# Mutating a nanobody against a DUF6782 domain-containing protein

Target, a DUF6782 domain-containing protein from an unclassified Synechococcus: MSAAAGIALLTLIAQMESAGQTRVLLFDDCPAGLEGFYAPSRNRIGLCRNNHNSDAALTSTLLHEAMHRLQHCRQPELAAQLDVEQRVDALEEEARALQRWSDQDPNTAAAWMRQRLKEQCSDRPRKLSKASLE

Starting nanobody: EVQLVESGGGLVQPGGSLRLSCTTSTSIFRNFDRGWYRQAPGKQRELVASITSGGSTNYADSMKGRFTISRDNARNTVFLEMNNLTTEDTAVYYCNAYLNRGGFIYFDYWGQGTQVTVSS

Folding the sequences together gives this model.
């Protein structure tokens, strides 16, 4: 286990990968200003080490991009109730809110994110049949 | 200085072929979707072809059958093979790298363009 005061970045990366069924890649060659990304087509989280100065800052970015992984795992029916631009703004605000929480309490925010990823990105059976929904 | 650099443009006769390349020094764009766009004088920039990081392709209707987009991630390069060119294909051709979430593009990096001129 990492130190009692916090989770080591590599341990947190492994936890996000497992819970989110995704892969985290570390880069030293990102363009200026890019801190990280989530790439849905390949299901990859990228973290730009060359644009961060601490593991705490990388942790904040990791949780931001993990929220985008979570959003990708959600059923799109709920998000489709907003127009496209409102939907994008709301999704980015959600990721920033998690990031602000992480800046104040990274262990609790990380544990919350891990649990949400496990719930929403796990290998699940197909949805219940129409007969059971009424 | 991380840039997308187009090459392979030039002057070609009608019916001819060109292969455009778009190269970058960073490995991050292997995870991005890529595209080729063009802009003729006095016209708006238009999609020519796109290819997702997973390899799925999309073409503007007027380009189907004549143009082929492909990517070589080992060389950080995206290609556009253009065949049976006409004077209407004369334009500056731009490559990009972008991410798409829920149908919305939210990171968008562009090259400087390469001129293609189709003329007798």
């Amino acid at each position: 286990m990492s130190a009692a005061a916090g989770i080591a970045l590599l341990t947190l990366i492994a936890q996000m990968e497992s819970a989110g069924q995704t892969r985290v890649l570390l880069f030293d060659d990102c363009p200026a200003g890019l801190e990280g990304f989530y790439a849905p087509s390949r299901n990859r989280i990228g973290l730009c080490r060359n644009n961060h100065n601490s593991d705490a800052a990388l942790t904040s970015t990791l949780l931001h991009e993990a929220m985008h992984r979570l959003q990708h795992c959600r059923q799109p029916e709920l998000a489709a109730q907003l127009d496209v631009e409102q939907r994008v703004d709301a999704l980015e605000e959600e990721a920033r809110a998690l990031q602000r929480w992480s800046d104040q309490d990274p262990n609790t925010a990380a544990a919350w994110m891990r649990q949400r990823l496990k719930e929403q990105c796990s290998d699940r059976p197909r949805k219940l049949s129409k007969a059971s929904l009424e | 200085e991380v840039q997308l650099v187009e090459s392979g443009g030039g002057l070609v006769q009608p019916g001819g072929s060109l292969r455009l390349s778009c190269t970058t020094s960073t490995s991050i764009f292997r995870n991005f979707d890529r595209g080729w766009y063009r802009q003729a004088p006095g016209k708006q920039r238009e999609l020519v072809a796109s290819i997702t990081s997973g390899g799925s392709t999309n073409y503007a209707d007027s380009m189907k059958g004549r143009f082929t987009i492909s990517r070589d991630n080992a060389r950080n390069t995206v290609f556009l093979e253009m065949n049976n060119l006409t004077t209407e294909d004369t334009a500056v051709y731009y490559c990009n790298a972008y991410l798409n979430r829920g149908g919305f593009i939210y990171f968008d990096y562009w090259g400087q363009g390469t001129q293609v001129t189709v003329s007798s």

The site spans target strands carrying Leu25, Phe27 and Phe37 to Ala39, loops carrying Asp29, Pro31, Ser41 and Arg42, and a helical surface with His68, Val84, Val88 and Glu92. The binder's CDR1 meets both loops and the strands, CDR2 sits by target Arg42, and CDR3 reaches across the strands to the helices. Numbering is sequential along each chain and follows no antibody scheme.

All structures and binding outcomes here are predictions, with no measurements behind them. Each candidate is made from, and compared with, the template: the best design so far.

Candidate 1. F104W, in CDR3, leaves predicted binding about the same. Binder Phe104 rests on target Val84 and Val88; tryptophan keeps both and also reaches Glu85. Either ring seems to cover these helical valines adequately, and Phe104 stays.

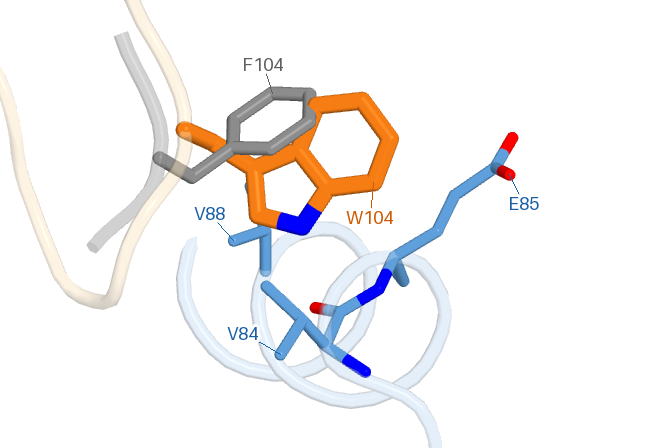
F104W beside target Val84, Glu85 and Val88, with the old side chain gray, the new one orange and target residues blue. Throughout, dashed lines are the polar contacts of just the one model drawn; the text follows the consensus of the predictions, so the two can differ.

Candidate 2. With S53G, in CDR2, predicted binding is much stronger. The serine lies against target Arg42, whereas the glycine makes a backbone hydrogen bond to target Ser41. Having no side chain may let the backbone approach this loop or turn toward it. This candidate becomes the template.

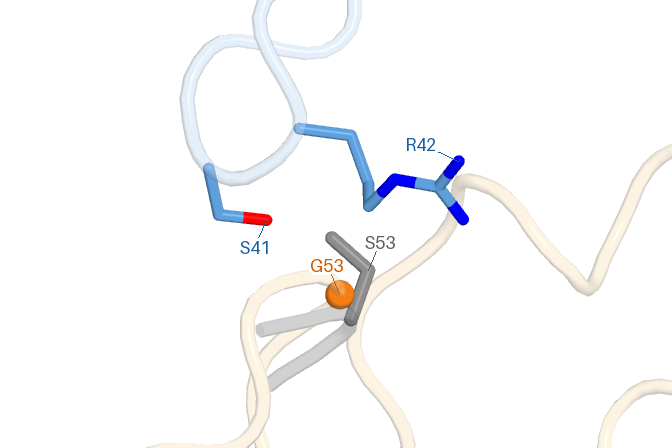
S53G with target Ser41 and Arg42.

Candidate 3. Combining S27R in CDR1 with L99V in CDR3 is expected to give a much weaker binder. In the template, Ser27 hydrogen-bonds to target Asp29 through both backbone and side chain, and Leu99 lies on target Phe37 and Ala39. The candidate cannot be placed reliably, so its contacts are unknown and neither mutation can be blamed alone. Both are dropped.

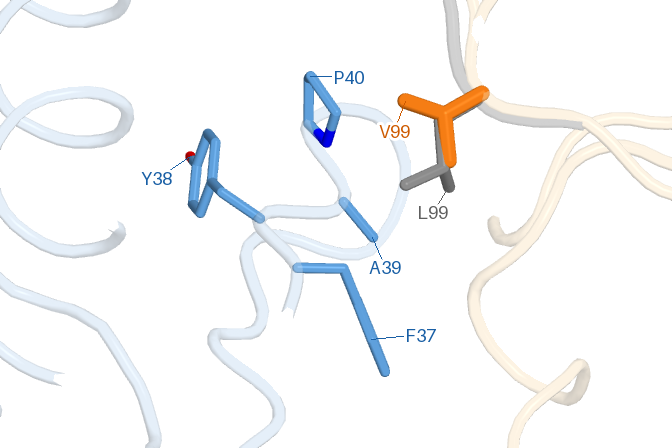
L99V, with the candidate laid onto the template's pose, near target Phe37, Tyr38, Ala39 and Pro40.

Candidate 4. S27D on its own is predicted to be very harmful. No dependable binding arrangement emerges to compare with the serine's hydrogen bonds to target Asp29. The small hydroxyl probably suits this spot, while aspartate cannot donate the same bond and may repel the target's carboxylate. Ser27 stays.

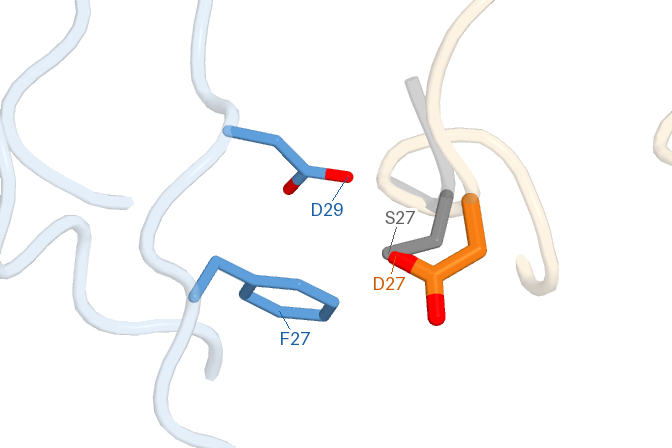
S27D, overlaid on the template's pose, with target Phe27 and Asp29.

Candidate 5. N31E, in CDR1, gives higher predicted affinity. Asparagine touches target Phe37 and Arg44; glutamate keeps Phe37, reaches Leu25 and forms a salt bridge with Arg42. Binder Ile28 also gains contact with target Phe37. The longer side chain may help by spanning the hydrophobic strand surface and the neighbouring loop. Glu31 enters the template.

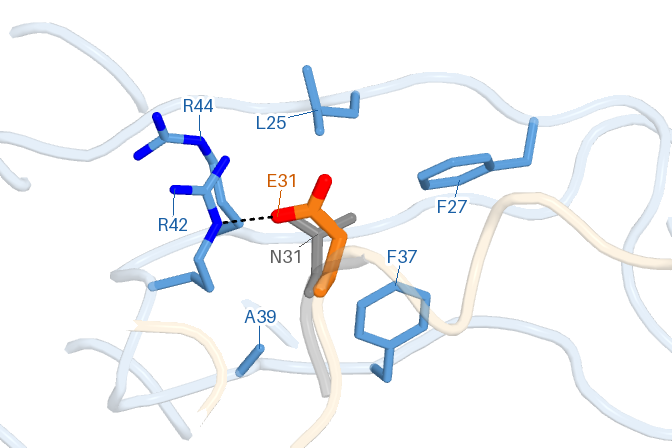
N31E among target Leu25, Phe27, Phe37, Arg42 and Arg44.

Candidate 6. After G102F, in CDR3, predicted affinity is essentially unchanged. Glycine only grazes target Arg87, while phenylalanine lies against Gln71, Pro76, Arg87 and Leu91. The contacts do not explain why this extra packing brings no gain. The template keeps glycine.

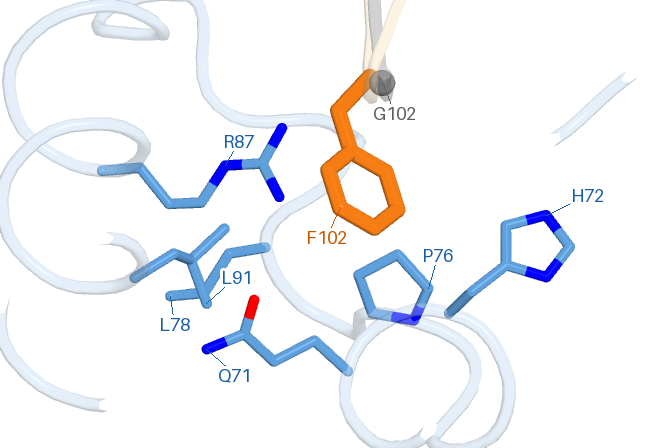
G102F with target Gln71, Pro76, Arg87 and Leu91.

Candidate 7. G54L, in CDR2, is predicted to be harmless but no help. The glycine's faint contact with target Ser41 and Arg42 gives way to leucine packing against Ser41. This polar loop probably offers little to a hydrophobic side chain, and the mutation is not kept.

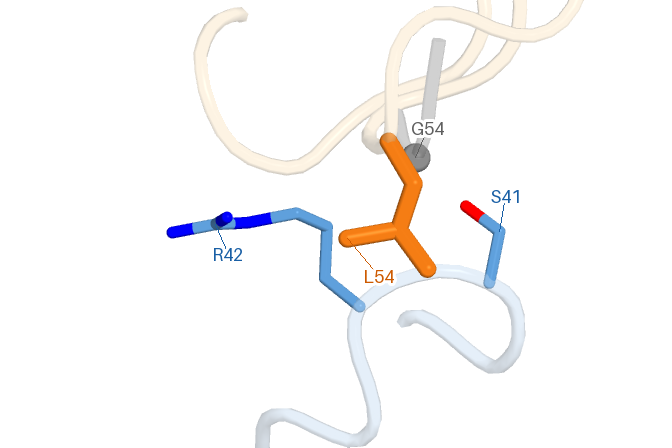
G54L next to target Ser41 and Arg42.

Candidate 8. F32D, in CDR1, makes predicted binding far weaker. The binder's ring sits against target Phe37, but aspartate only skims Ala39, Ser41 and Arg42, and the nanobody shifts. Binder Glu31 leaves target Phe37, and binder Asp33 and Gly53 lose their hydrogen bonds to target Ser41. New contacts do not compensate: Glu31 packs and forms a salt bridge with target Arg44, and binder Asn100 meets target Pro40. The ring appears to hold its neighbours in position, and it stays.

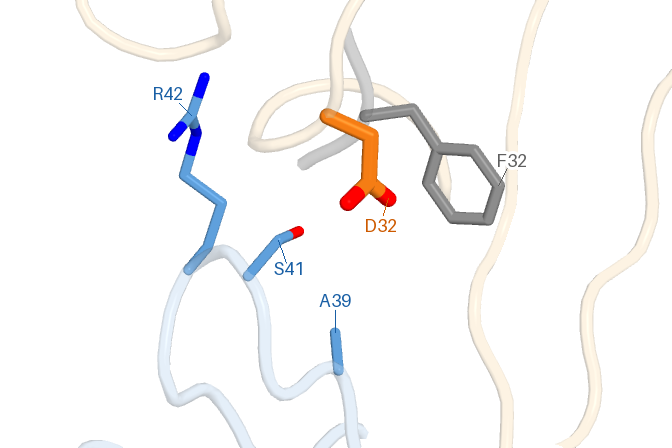
F32D, with the old binder laid onto the new pose, near target Ala39, Ser41 and Arg42.

Candidate 9. The E31Y candidate is expected to bind about as well as the template. Tyrosine gives up the salt bridge but still touches target Leu25, Phe37 and Arg42, and adds Phe27 and Arg44. The backbone of binder Arg30 gains a hydrogen bond to target Arg42. Broader contact seems able to stand in for the charge pair. Glu31 is retained.

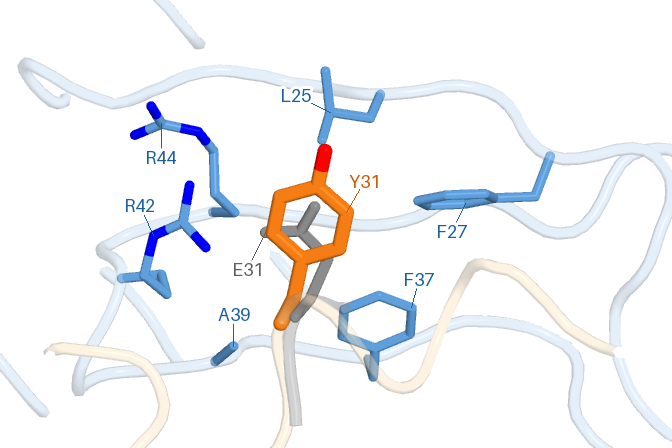
E31Y among target Leu25, Phe27, Phe37, Arg42 and Arg44.

Candidate 10. With G53R, predicted affinity is much lower. The glycine's backbone hydrogen-bonds to target Ser41, whereas the arginine candidate has no trustworthy pose. As serine also does worse than glycine, a side chain here probably obstructs the approach to the loop, and repulsion from target Arg42 could add to the cost. Gly53 stays.

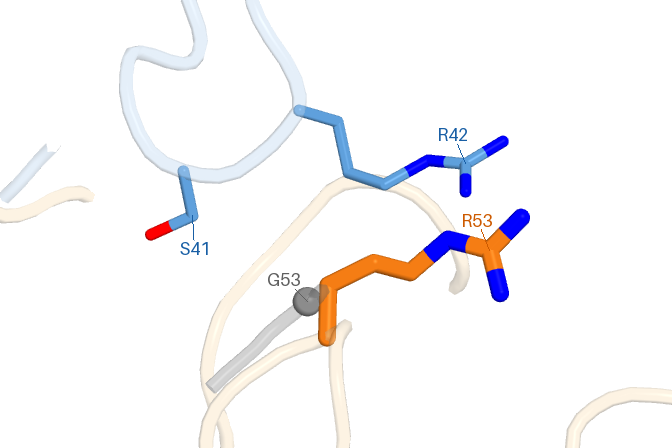
G53R with target Ser41 and Arg42.

Candidate 11. Y106F, in CDR3, is predicted to be neutral. Binder Tyr106 hydrogen-bonds to the backbone of target Tyr38 in the starting design, but in the current template it simply leans on target Val88, as phenylalanine does. The hydroxyl looks dispensable here. The template is unchanged.

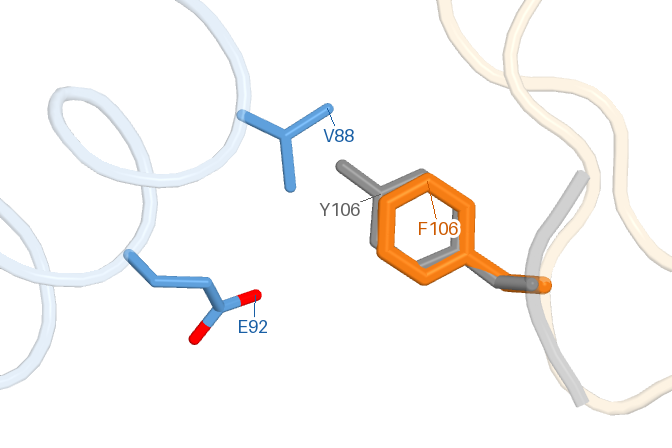
Y106F beside target Val88 and Glu92.

Candidate 12. D33L in CDR1 and R101S in CDR3 are together predicted to be very harmful. Asp33 hydrogen-bonds to target Ser41, while leucine bonds through its backbone to target Arg42. Arg101 lies along target Pro40 and His68 and hydrogen-bonds to the latter, while serine bonds to the backbone of target Tyr38. The nanobody moves, breaking the hydrogen bond from binder Thr26 to the target Asp29 backbone and pulling binder Ile28 off target Pro31 and binder Glu31 off target Phe37. Ile28 and Glu31 gain backbone hydrogen bonds to target Asp29 and Arg42, respectively, and Glu31 meets target Phe27, apparently without making up the loss. The effects of the two mutations cannot be separated, and neither is kept.

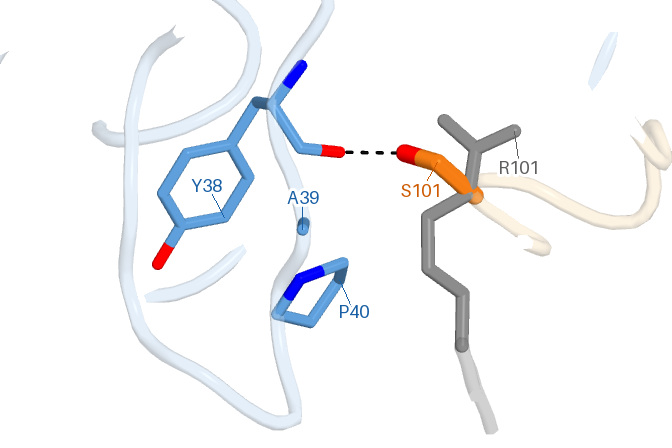
R101S, with the old binder laid onto the new pose, near target Tyr38, Ala39 and Pro40.

Candidate 13. R101Y makes little difference to predicted binding. Tyrosine loses the hydrogen bond to target His68 but still lies against Pro40 and His68, and adds Tyr38. This suggests that a large side chain can serve here without a positive charge. Arg101 remains.

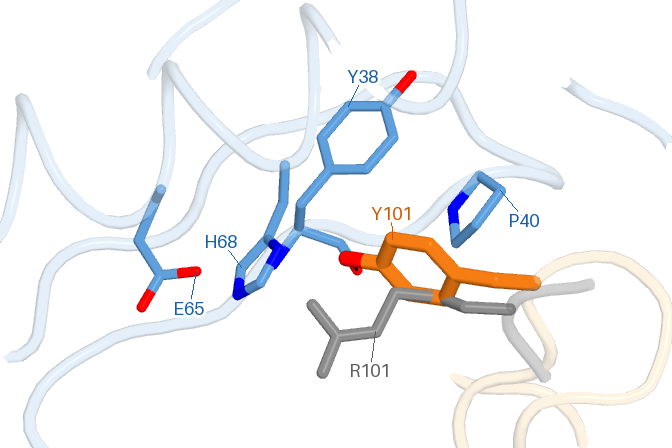
R101Y with target Tyr38, Pro40, Glu65 and His68.

Candidate 14. With Y109W, at the end of CDR3, predicted affinity holds level. Both rings cover target Pro31, and tryptophan extends to Leu34. Tyrosine may already supply the useful packing, and it stays in the template.

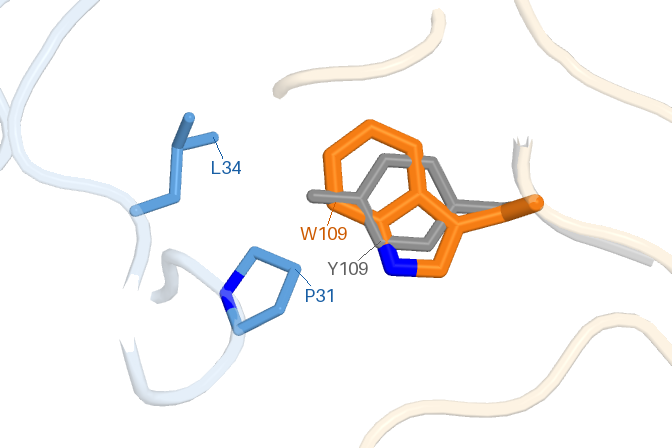
Y109W beside target Pro31 and Leu34.

Candidate 15. L99I with G102W, both in CDR3, is expected to give a stronger binder. Isoleucine keeps the leucine's contacts with target Phe37 and Ala39 and adds Tyr38. Where glycine hardly meets target Arg87, Trp102 makes a backbone hydrogen bond to it and rests on target Gln71 and Leu91. Binder Arg101 also gains a hydrogen bond to the target Tyr38 backbone. CDR3 may sit better across strand and helices, but neither mutation is tested alone, and G102F suggests that bulk at 102 is not enough in itself. Both enter the template.

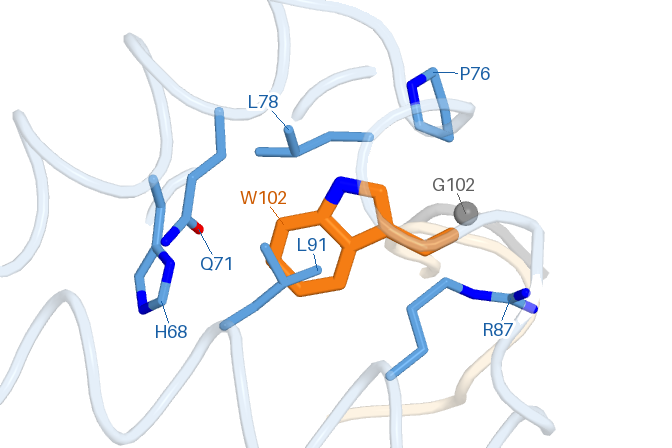
G102W with target His68, Gln71, Arg87 and Leu91.

Candidate 16. F32V, in CDR1, gives weaker predicted binding. Valine only brushes target Phe37 and Ala39, where phenylalanine sits against Phe37. Binder Gln3 loses contact with target Pro31, although binder Glu31 gains a salt bridge with target Arg44. Taken with F32D, this suggests that the position needs the ring's reach as well as hydrophobicity. Phe32 is kept.

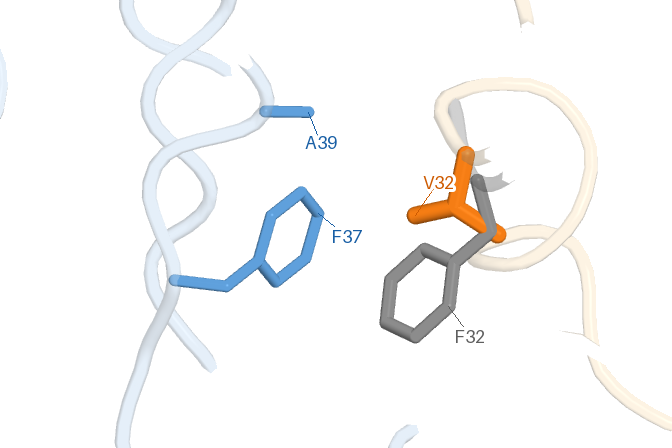
F32V near target Phe37 and Ala39.

The best design is candidate 15, which carries N31E, S53G, L99I and G102W. Its predicted binding is much stronger than that of the starting nanobody, and its interface is modelled with confidence.

Final sequence: EVQLVESGGGLVQPGGSLRLSCTTSTSIFREFDRGWYRQAPGKQRELVASITGGGSTNYADSMKGRFTISRDNARNTVFLEMNNLTTEDTAVYYCNAYINRWGFIYFDYWGQGTQVTVSS

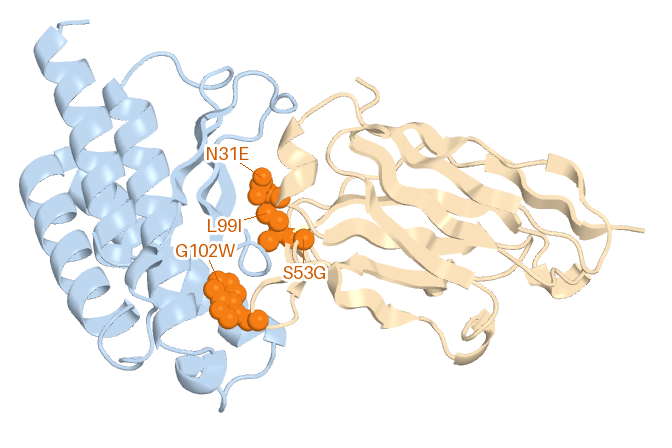
The whole final complex, with the target pale blue, the binder pale orange and side chains that differ from the start as orange spheres.

The predictions favor a binder that surrounds target Phe37 with hydrophobic side chains and hydrogen-bonds to the nearby loops. Binder Phe32, Ile99 and Phe107 provide that packing, with the ring at 32 preferred over both smaller replacements. At the loops, the favored choices are a small hydrogen-bond donor, Ser27, facing target Asp29, and glycine at 53, which joins binder Asp33 in bonding to target Ser41. Binder position 31 does best with a side chain long enough to reach target Leu25 and Arg42, either glutamate or tyrosine.

Toward the helices, the predictions favor binder Ile99 and Trp102 as a pair, and accept arginine or tyrosine at 101. Swapping one aromatic for another at 104, 106 or 109 changes little, so added contact alone is no sign of higher predicted affinity. The changes to avoid are aspartate at 27, a small residue at 32 and a side chain at 53, along with the pairs S27R with L99V and D33L with R101S.